User: A loop glutamate, with a lysine and an arginine close by, stands out at this site on a CoA-binding domain-containing protein from Ignavibacteria. How does this antibody Fv meet it?

Target: MILELTCKILKESKTVAVVGISNKMERDSGRIAELLKRRGYDVVGVHPTLKEVFGIPVYASLKDIPHKIDLVDVFLSSDKVPMIMDDVLAIKPKYLWFQFGVINDEAASLAEQNGIPTVQNRCVAIELNVC

Starting design: VH: EVQLQESGPSLVKPSQTLSLTCSVTGDSQSAYRLSWIRKFPGNKLEYMGYIDILGSTYYHPSLKSRISITRDTSKNQHYLQLSSVTTEDTATYYCANKNGEYWGEGTLVTVSA VL: DIVLTQSPATLSVTPGDSVSLSCRASQSVDNDLHWYQQKSHESPRLLIKYASRSMSGIPSRFSGSGSGTDFTLSINSVETEDFGMYFCQQSESNTYTFGGGTKLEIK

Predicted complex (target, then binder):
């Protein structure tokens, strides 16, 4: 059996920050955060104005989170990913994950150069079901 | 790129179950979140329901007792079943991705004795 | 469910006219209101997402505005290819609904 990076990340992570969390049913981020919570992860959200989504506490920035984060799970548009990279490098998560449609090779390379393995254009919910 | 195609019978008798398939090509990720919409004679649209990335379904309340939306992600297919049909279910049926960006061509289903 | 009421039901215009189409929601949908065009023998086409966000490839003569319960689709200088049906759709609740539609037809 191969040890896929995605399955390794999900197995080795306990704390997850969902960046761009939304309470809108049209968007996946809140529902996926809820799934991760049900699967035993310690989940928080990041959104500039929301304080809670589906019972999950939400912080204004990654730096505001009062505990260590293993996995940063990003639901931002690709062109907005650079906005969080200073925070990502400052909090030094184990892994960085860009969800479906989120692709930013420059940001991913920056994370990799700083020792943060990065996955792009994948869905944690789908990968969790096949791990 | 992403293509959706409805298939199934064009004629169904009253009281039977209408069954349609939506096949997705071009992007397997789009196969995880599809909707069914129908257009009645007289140019009225009804959002019948959708299935989300987690497999949860959400149905229009007027259809809830008769509708089933399911998927087989290994085949990139979604399925609509509508039971106990009447002539009022005659419509063009569309599948679309949940965000509304990609639509099938639609398939006319006539319910007639 | 959330009822969307579109008006007028039919709008007869000459190419070159500018028009406004109304969508009123039975309760607030915030900005979770989207506009579709459907021409004869075609599938619906998404024009405007989230009340005012134009989709890629949509002519600039189409614009959307509003929030809460009252929304407008504006078409500046209607062209012959614009005739057809226009629908609003809400996604605020998990039971999505369409409005009854406005038919834009040649006078």
């Amino acid at each position: 059996m191969i040890l896929e990076l995605t399955c390794k990340i999900l197995k080795e992570s306990k704390t997850v920050a969902v960046v761009g969390i939304s309470n809108k049913m049209e968007r996946d981020s809140g529902r996926i955060a809820e799934l991760l919570k049900r699967r035993g992860y310690d989940v928080v959200g990041v959104h500039p104005t929301l304080k809670e989504v589906f019972g999950i506490p939400v912080y204004a920035s990654l730096k505001d989170i009062p505990h260590k984060i293993d996995l940063v799970d990003v639901f931002l548009s690709s062109d907005k990913v650079p906005m969080i990279m200073d925070d990502v490098l400052a909090i030094k998560p184990k892994y960085l994950w860009f969800q479906f449609g989120v692709i930013n090779d420059e940001a991913a390379s920056l994370a990799e150069q700083n020792g943060i393995p990065t996955v792009q254009n994948r869905c944690v919910a789908i990968e969790l079901n096949v791990c | 790129e992403v293509q959706l195609q409805e298939s199934g019978p064009s004629l169904v008798k009253p009281s039977q179950t209408l069954s349609l398939t939506c096949s997705v090509t071009g992007d397997s990720q789009s196969a995880y979140r599809l909707s069914w919409i129908r257009k009645f004679p007289g140019n009225k649209l009804e959002y019948m329901g959708y299935i989300d990335i987690l497999g949860s379904t959400y149905y229009h309340p007027s259809l809830k007792s008769r509708i089933s939306i399911t998927r087989d992600t290994s085949k990139n297919q979604h399925y609509l079943q509508l039971s106990s049909v009447t002539t009022e279910d005659t419509a063009t049926y569309y599948c679309a991705n949940k965000n509304g960006e990609y639509w099938g061509e639609g398939t006319l289903v006539t319910v007639s004795a | 469910d959330i009822v969307l009421t579109q008006s007028p039901a039919t709008l007869s215009v000459t190419p070159g006219d500018s028009v406004s189409l109304s969508c009123r929601a039975s309760q607030s949908v915030d900005n979770d209101l989207h506009w579709y065009q459907q021409k004869s023998h075609e599938s619906p086409r998404l024009l405007i997402k989230y009340a005012s966000r134009s989709m890629s490839g949509i002519p600039s003569r189409f614009s959307g505005s509003g929030s809460g319960t009252d929304f407008t689709l504006s078409i500046n200088s209607v062209e012959t290819e614009d005739f057809g049906m226009y629908f609003c759709q809400q996604s605020e609740s998990n039971t999505y609904t369409f409005g009854g539609g406005t038919k834009l037809e040649i006078k």

Model: Every structure and outcome here is computed, and none is measured. With each chain numbered sequentially, the glutamate is target Glu26, which forms a salt bridge with light Lys49. Light Asp32 pairs with target Lys24, heavy Arg33 with target Asp28, and heavy Asp52 with target Arg31. Heavy Gln29, Tyr32 and Ile53 cover a hydrophobic patch that includes target Phe100 and Ile126.

User: What does heavy Asn99His do?

Model: It is predicted to be harmful. The asparagine only grazes target Glu26, yet with histidine the antibody has no reliable placement. The ring may fit poorly, but so faint a contact explains little.

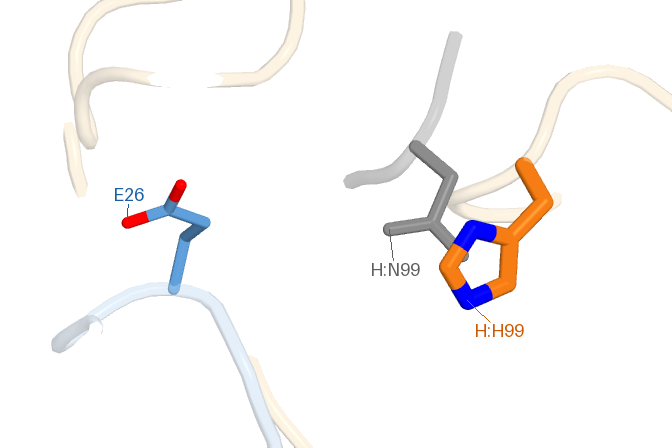
Heavy Asn99His beside target Glu26, with the old side chain gray, the new one orange and target residues blue. Here and below, any dashes link polar atoms that lie close in one sampled model; the discussion ignores those that don't recur across predictions.

User: And heavy Ser28Ala?

Model: The modelled interface improves, making this the working design. The CDR-H1 serine has no consistent partner, whereas alanine rests against target Phe100. A methyl group probably suits that aromatic ring better than a hydroxyl does.

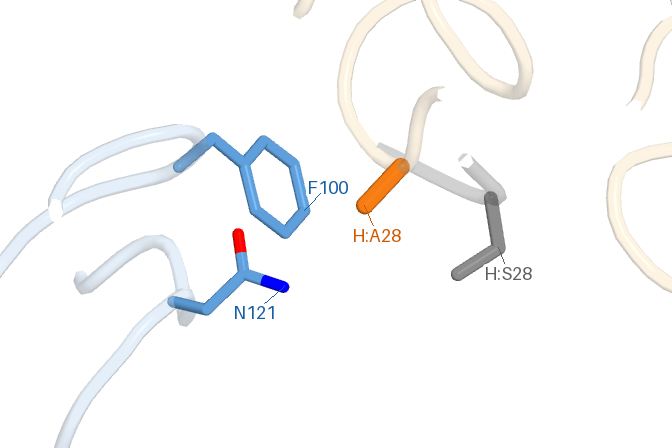
Heavy Ser28Ala near target Phe100 and Asn121, with the old binder laid onto the new pose.

User: How about heavy Tyr32Leu + light Tyr50Ser?

Model: That is a large predicted loss. Heavy Tyr32 lies against target Phe100 and Ile126, while light Tyr50 hydrogen-bonds to target Glu26 and Arg27. With both replaced, no convincing complex emerges, and the blame cannot be divided between them.

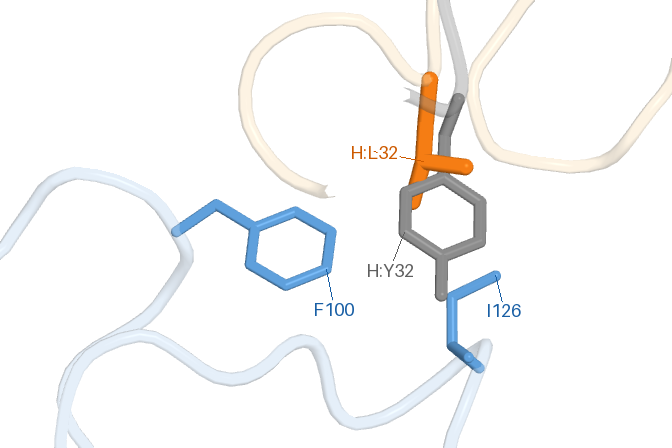
Heavy Tyr32Leu with target Phe100 and Ile126.

User: What about heavy Tyr32Val alone?

Model: It scores far below the working design, and its binding mode is uncertain. Valine is hydrophobic but presumably too short to span target Phe100 and Ile126 as the tyrosine ring does.

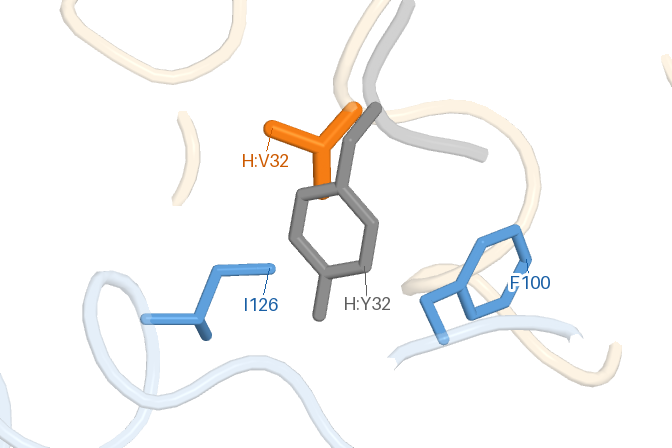
Heavy Tyr32Val with target Phe100 and Ile126.

User: And heavy Tyr32Ile + light Asp32Met?

Model: The pair is predicted to be damaging. Isoleucine keeps target Ile126 but loses Phe100, which heavy Ala28 also leaves. In CDR-L1, methionine still touches target Lys24 but cannot replace the salt bridge. It does remove a negative charge near target Glu26, but any relief seems outweighed.

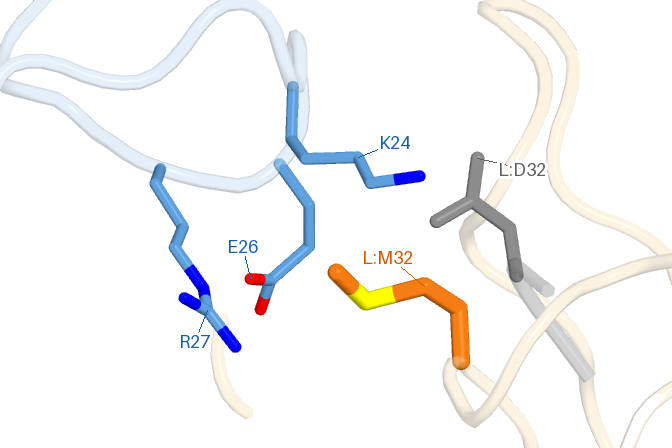
Light Asp32Met with target Lys24, Glu26 and Arg27.

User: What happens with light Ser93Thr + Tyr96Phe?

Model: This is a predicted gain, and both CDR-L3 mutations join the working design. Threonine brushes target Met25, where serine had no lasting contact. Phenylalanine packs against target Met25 and Glu26, where tyrosine only skimmed Glu26, although heavy Lys98 loses a hydrogen bond to that glutamate's backbone. Better nonpolar packing is a plausible cause, but neither mutation is tested alone.

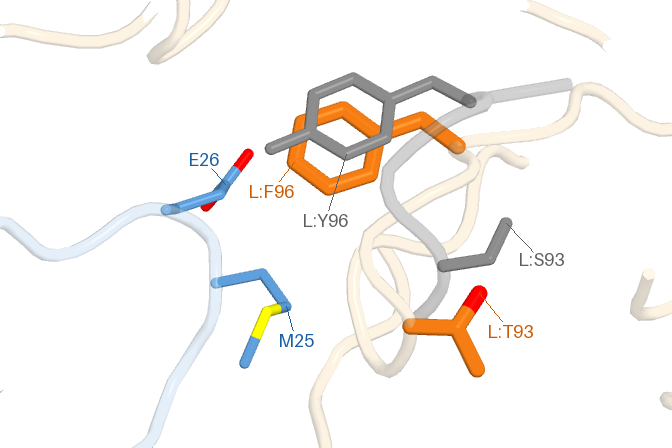
Light Ser93Thr + Tyr96Phe with target Met25 and Glu26.

User: How does heavy Leu54His fare?

Model: The modelled interface deteriorates sharply. This CDR-H2 leucine leans on target Arg31, and histidine leaves the complex poorly defined. A rigid, polar ring may be a bad substitute for an aliphatic side chain there.

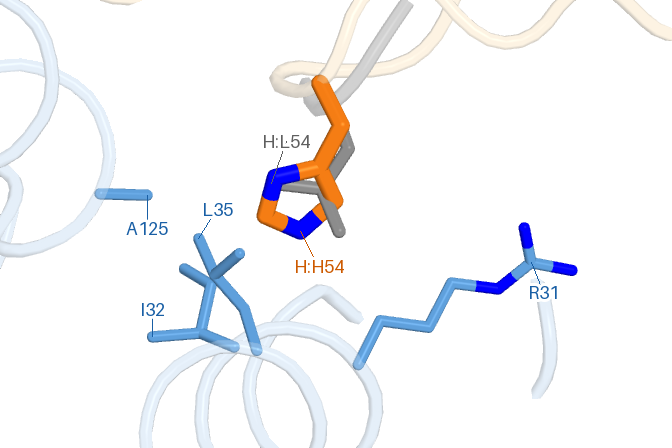
Heavy Leu54His with target Arg31, Ile32, Leu35 and Ala125.

User: What of light Lys49His + Phe96Tyr?

Model: Together they are predicted to be very harmful. Histidine at framework position 49 gives up the salt bridge to target Glu26, and the restored tyrosine touches Glu26 but not Met25. Contacts elsewhere both form and break. Losing the charge pair could matter, though its effect is not separated from the reversion.

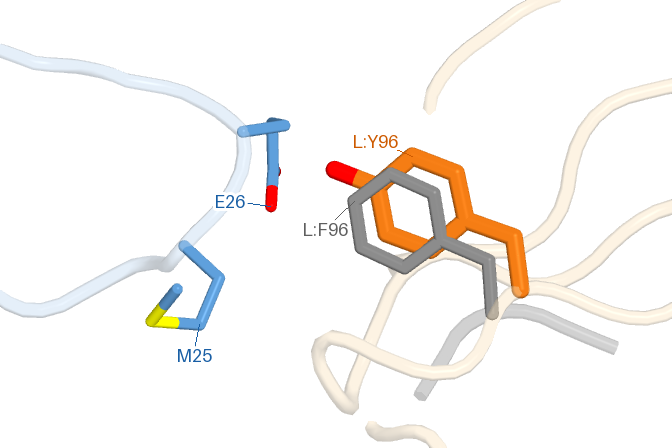
Light Phe96Tyr with target Met25 and Glu26.

User: And heavy Arg33Gly?

Model: A large loss is predicted. This CDR-H1 arginine packs against target Asp28, forms a salt bridge with it and hydrogen-bonds to the backbone of target Glu26. Glycine has no side chain to do any of this, and no dependable pose results.

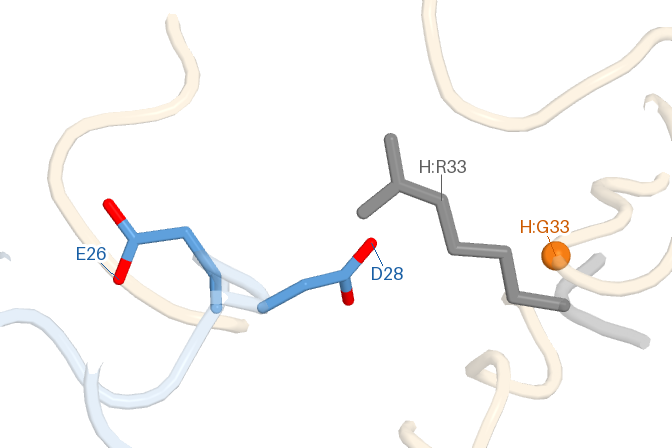
Heavy Arg33Gly with target Glu26 and Asp28.

User: What does heavy Tyr32Arg do?

Model: It is predicted to be severely damaging, with no clear docking arrangement. Arginine has the length to reach target Phe100 and Ile126, but brings a charge to a greasy surface. Taken with the aliphatic replacements, this suggests that the patch prefers a broad aromatic ring.

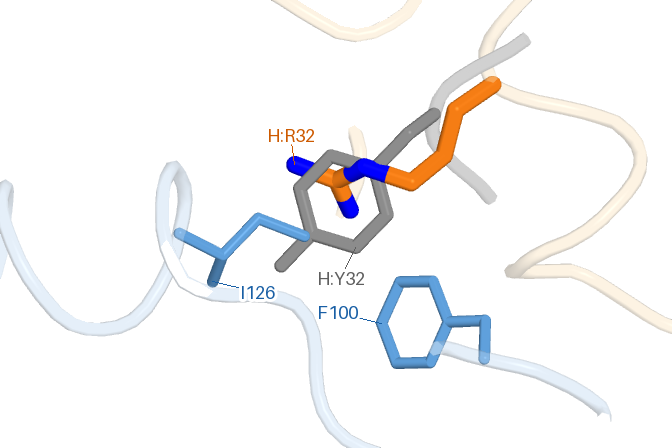
Heavy Tyr32Arg with target Phe100 and Ile126.

User: How about heavy Arg33Met?

Model: This design scores below the working design. Methionine preserves packing on target Asp28, but not the salt bridge or the backbone hydrogen bond. The antibody shifts, making new hydrogen bonds elsewhere while heavy Ala28 and Tyr32 come off target Phe100. Bulk alone apparently cannot stand in for arginine.

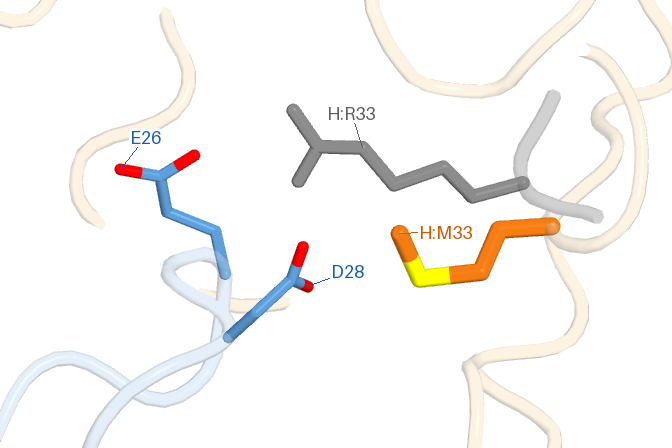
Heavy Arg33Met with target Glu26 and Asp28.

User: And heavy Ile53Lys?

Model: The predicted loss is large. This CDR-H2 isoleucine nestles among target Asp28, Ile32 and Phe100, and the lysine version cannot be placed with confidence. Despite the nearby aspartate, burying a charge in this largely nonpolar spot is probably costly.

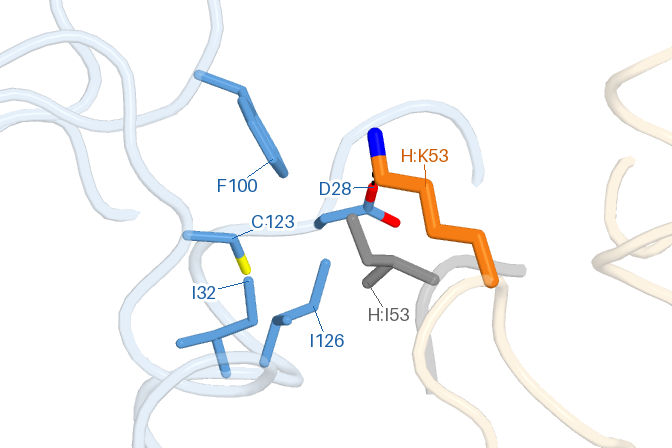
Heavy Ile53Lys with target Asp28, Ile32, Phe100, Cys123 and Ile126.

User: What happens with heavy Arg33Ser?

Model: The modelled interface deteriorates. Serine keeps none of arginine's contacts with target Glu26 and Asp28. Heavy Tyr32 and Ile53 also lose target Phe100, though heavy Asp27 reaches it, and light Phe96 loses target Met25. Arginine may therefore help seat the surrounding loops.

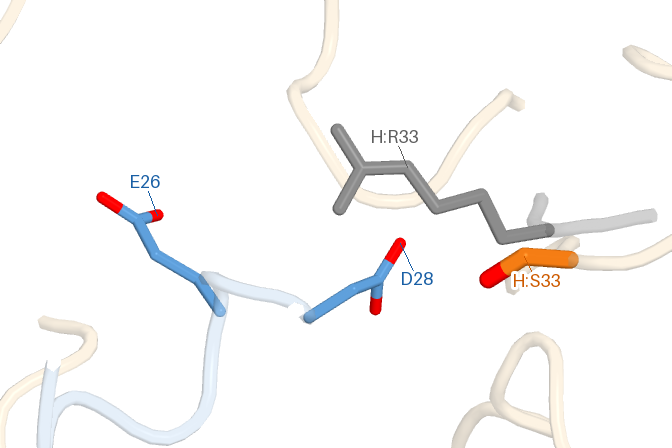
Heavy Arg33Ser with target Glu26 and Asp28.

User: And light Glu92Phe?

Model: It is predicted to be strongly advantageous and is carried forward. Both side chains at this CDR-L3 position merely brush target Met25, so direct contact does not explain the gain. Elsewhere, heavy Gln29 gains a hydrogen bond to target Asp28, light His34 to target Glu26, and heavy Asn99 to that glutamate's backbone. Heavy Arg33 loses its packing on target Asp28, and heavy Lys98 its contacts with target Met25 and Glu26. The mutation may act indirectly, by letting the loops resettle.

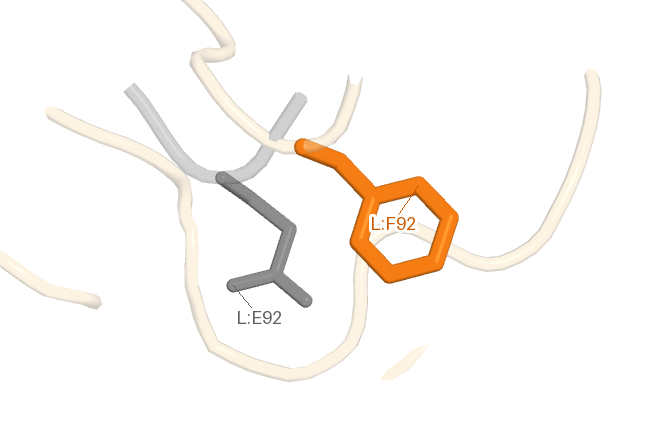
Light Glu92Phe, with no target residue close enough to be drawn.

User: Which design is best overall?

Model: The one carrying heavy Ser28Ala + light Glu92Phe + light Ser93Thr + light Tyr96Phe. It scores far above the start, and its interface is predicted with confidence.

Final design: VH: EVQLQESGPSLVKPSQTLSLTCSVTGDAQSAYRLSWIRKFPGNKLEYMGYIDILGSTYYHPSLKSRISITRDTSKNQHYLQLSSVTTEDTATYYCANKNGEYWGEGTLVTVSA VL: DIVLTQSPATLSVTPGDSVSLSCRASQSVDNDLHWYQQKSHESPRLLIKYASRSMSGIPSRFSGSGSGTDFTLSINSVETEDFGMYFCQQSFTNTFTFGGGTKLEIK

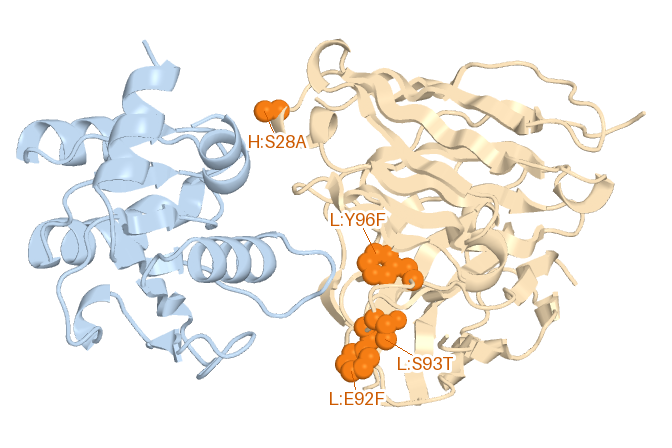
The whole final complex, with the target pale blue, the binder pale orange and side chains that differ from the start as orange spheres.

User: What does this target want from a binder?

Model: The predictions favor matched charges beside close nonpolar packing. Target Glu26 sits among light Lys49, His34 and Tyr50 and heavy Asn99. Target Asp28 prefers heavy Arg33 to every replacement tried, while light Asp32 and heavy Asp52 pair with target Lys24 and Arg31.

Around target Phe100 and Ile126, the favored heavy side chains are a small alanine at 28, an aromatic tyrosine at 32 and a hydrophobic isoleucine at 53, with leucine at 54 against target Arg31. Near target Met25, the light chain does better with phenylalanine than glutamate at 92, and with Thr93 and Phe96 as a pair.

The predictions argue against putting positive charges on the hydrophobic patch, shrinking heavy Tyr32, giving up salt bridges, or placing histidine at heavy 54 or 99.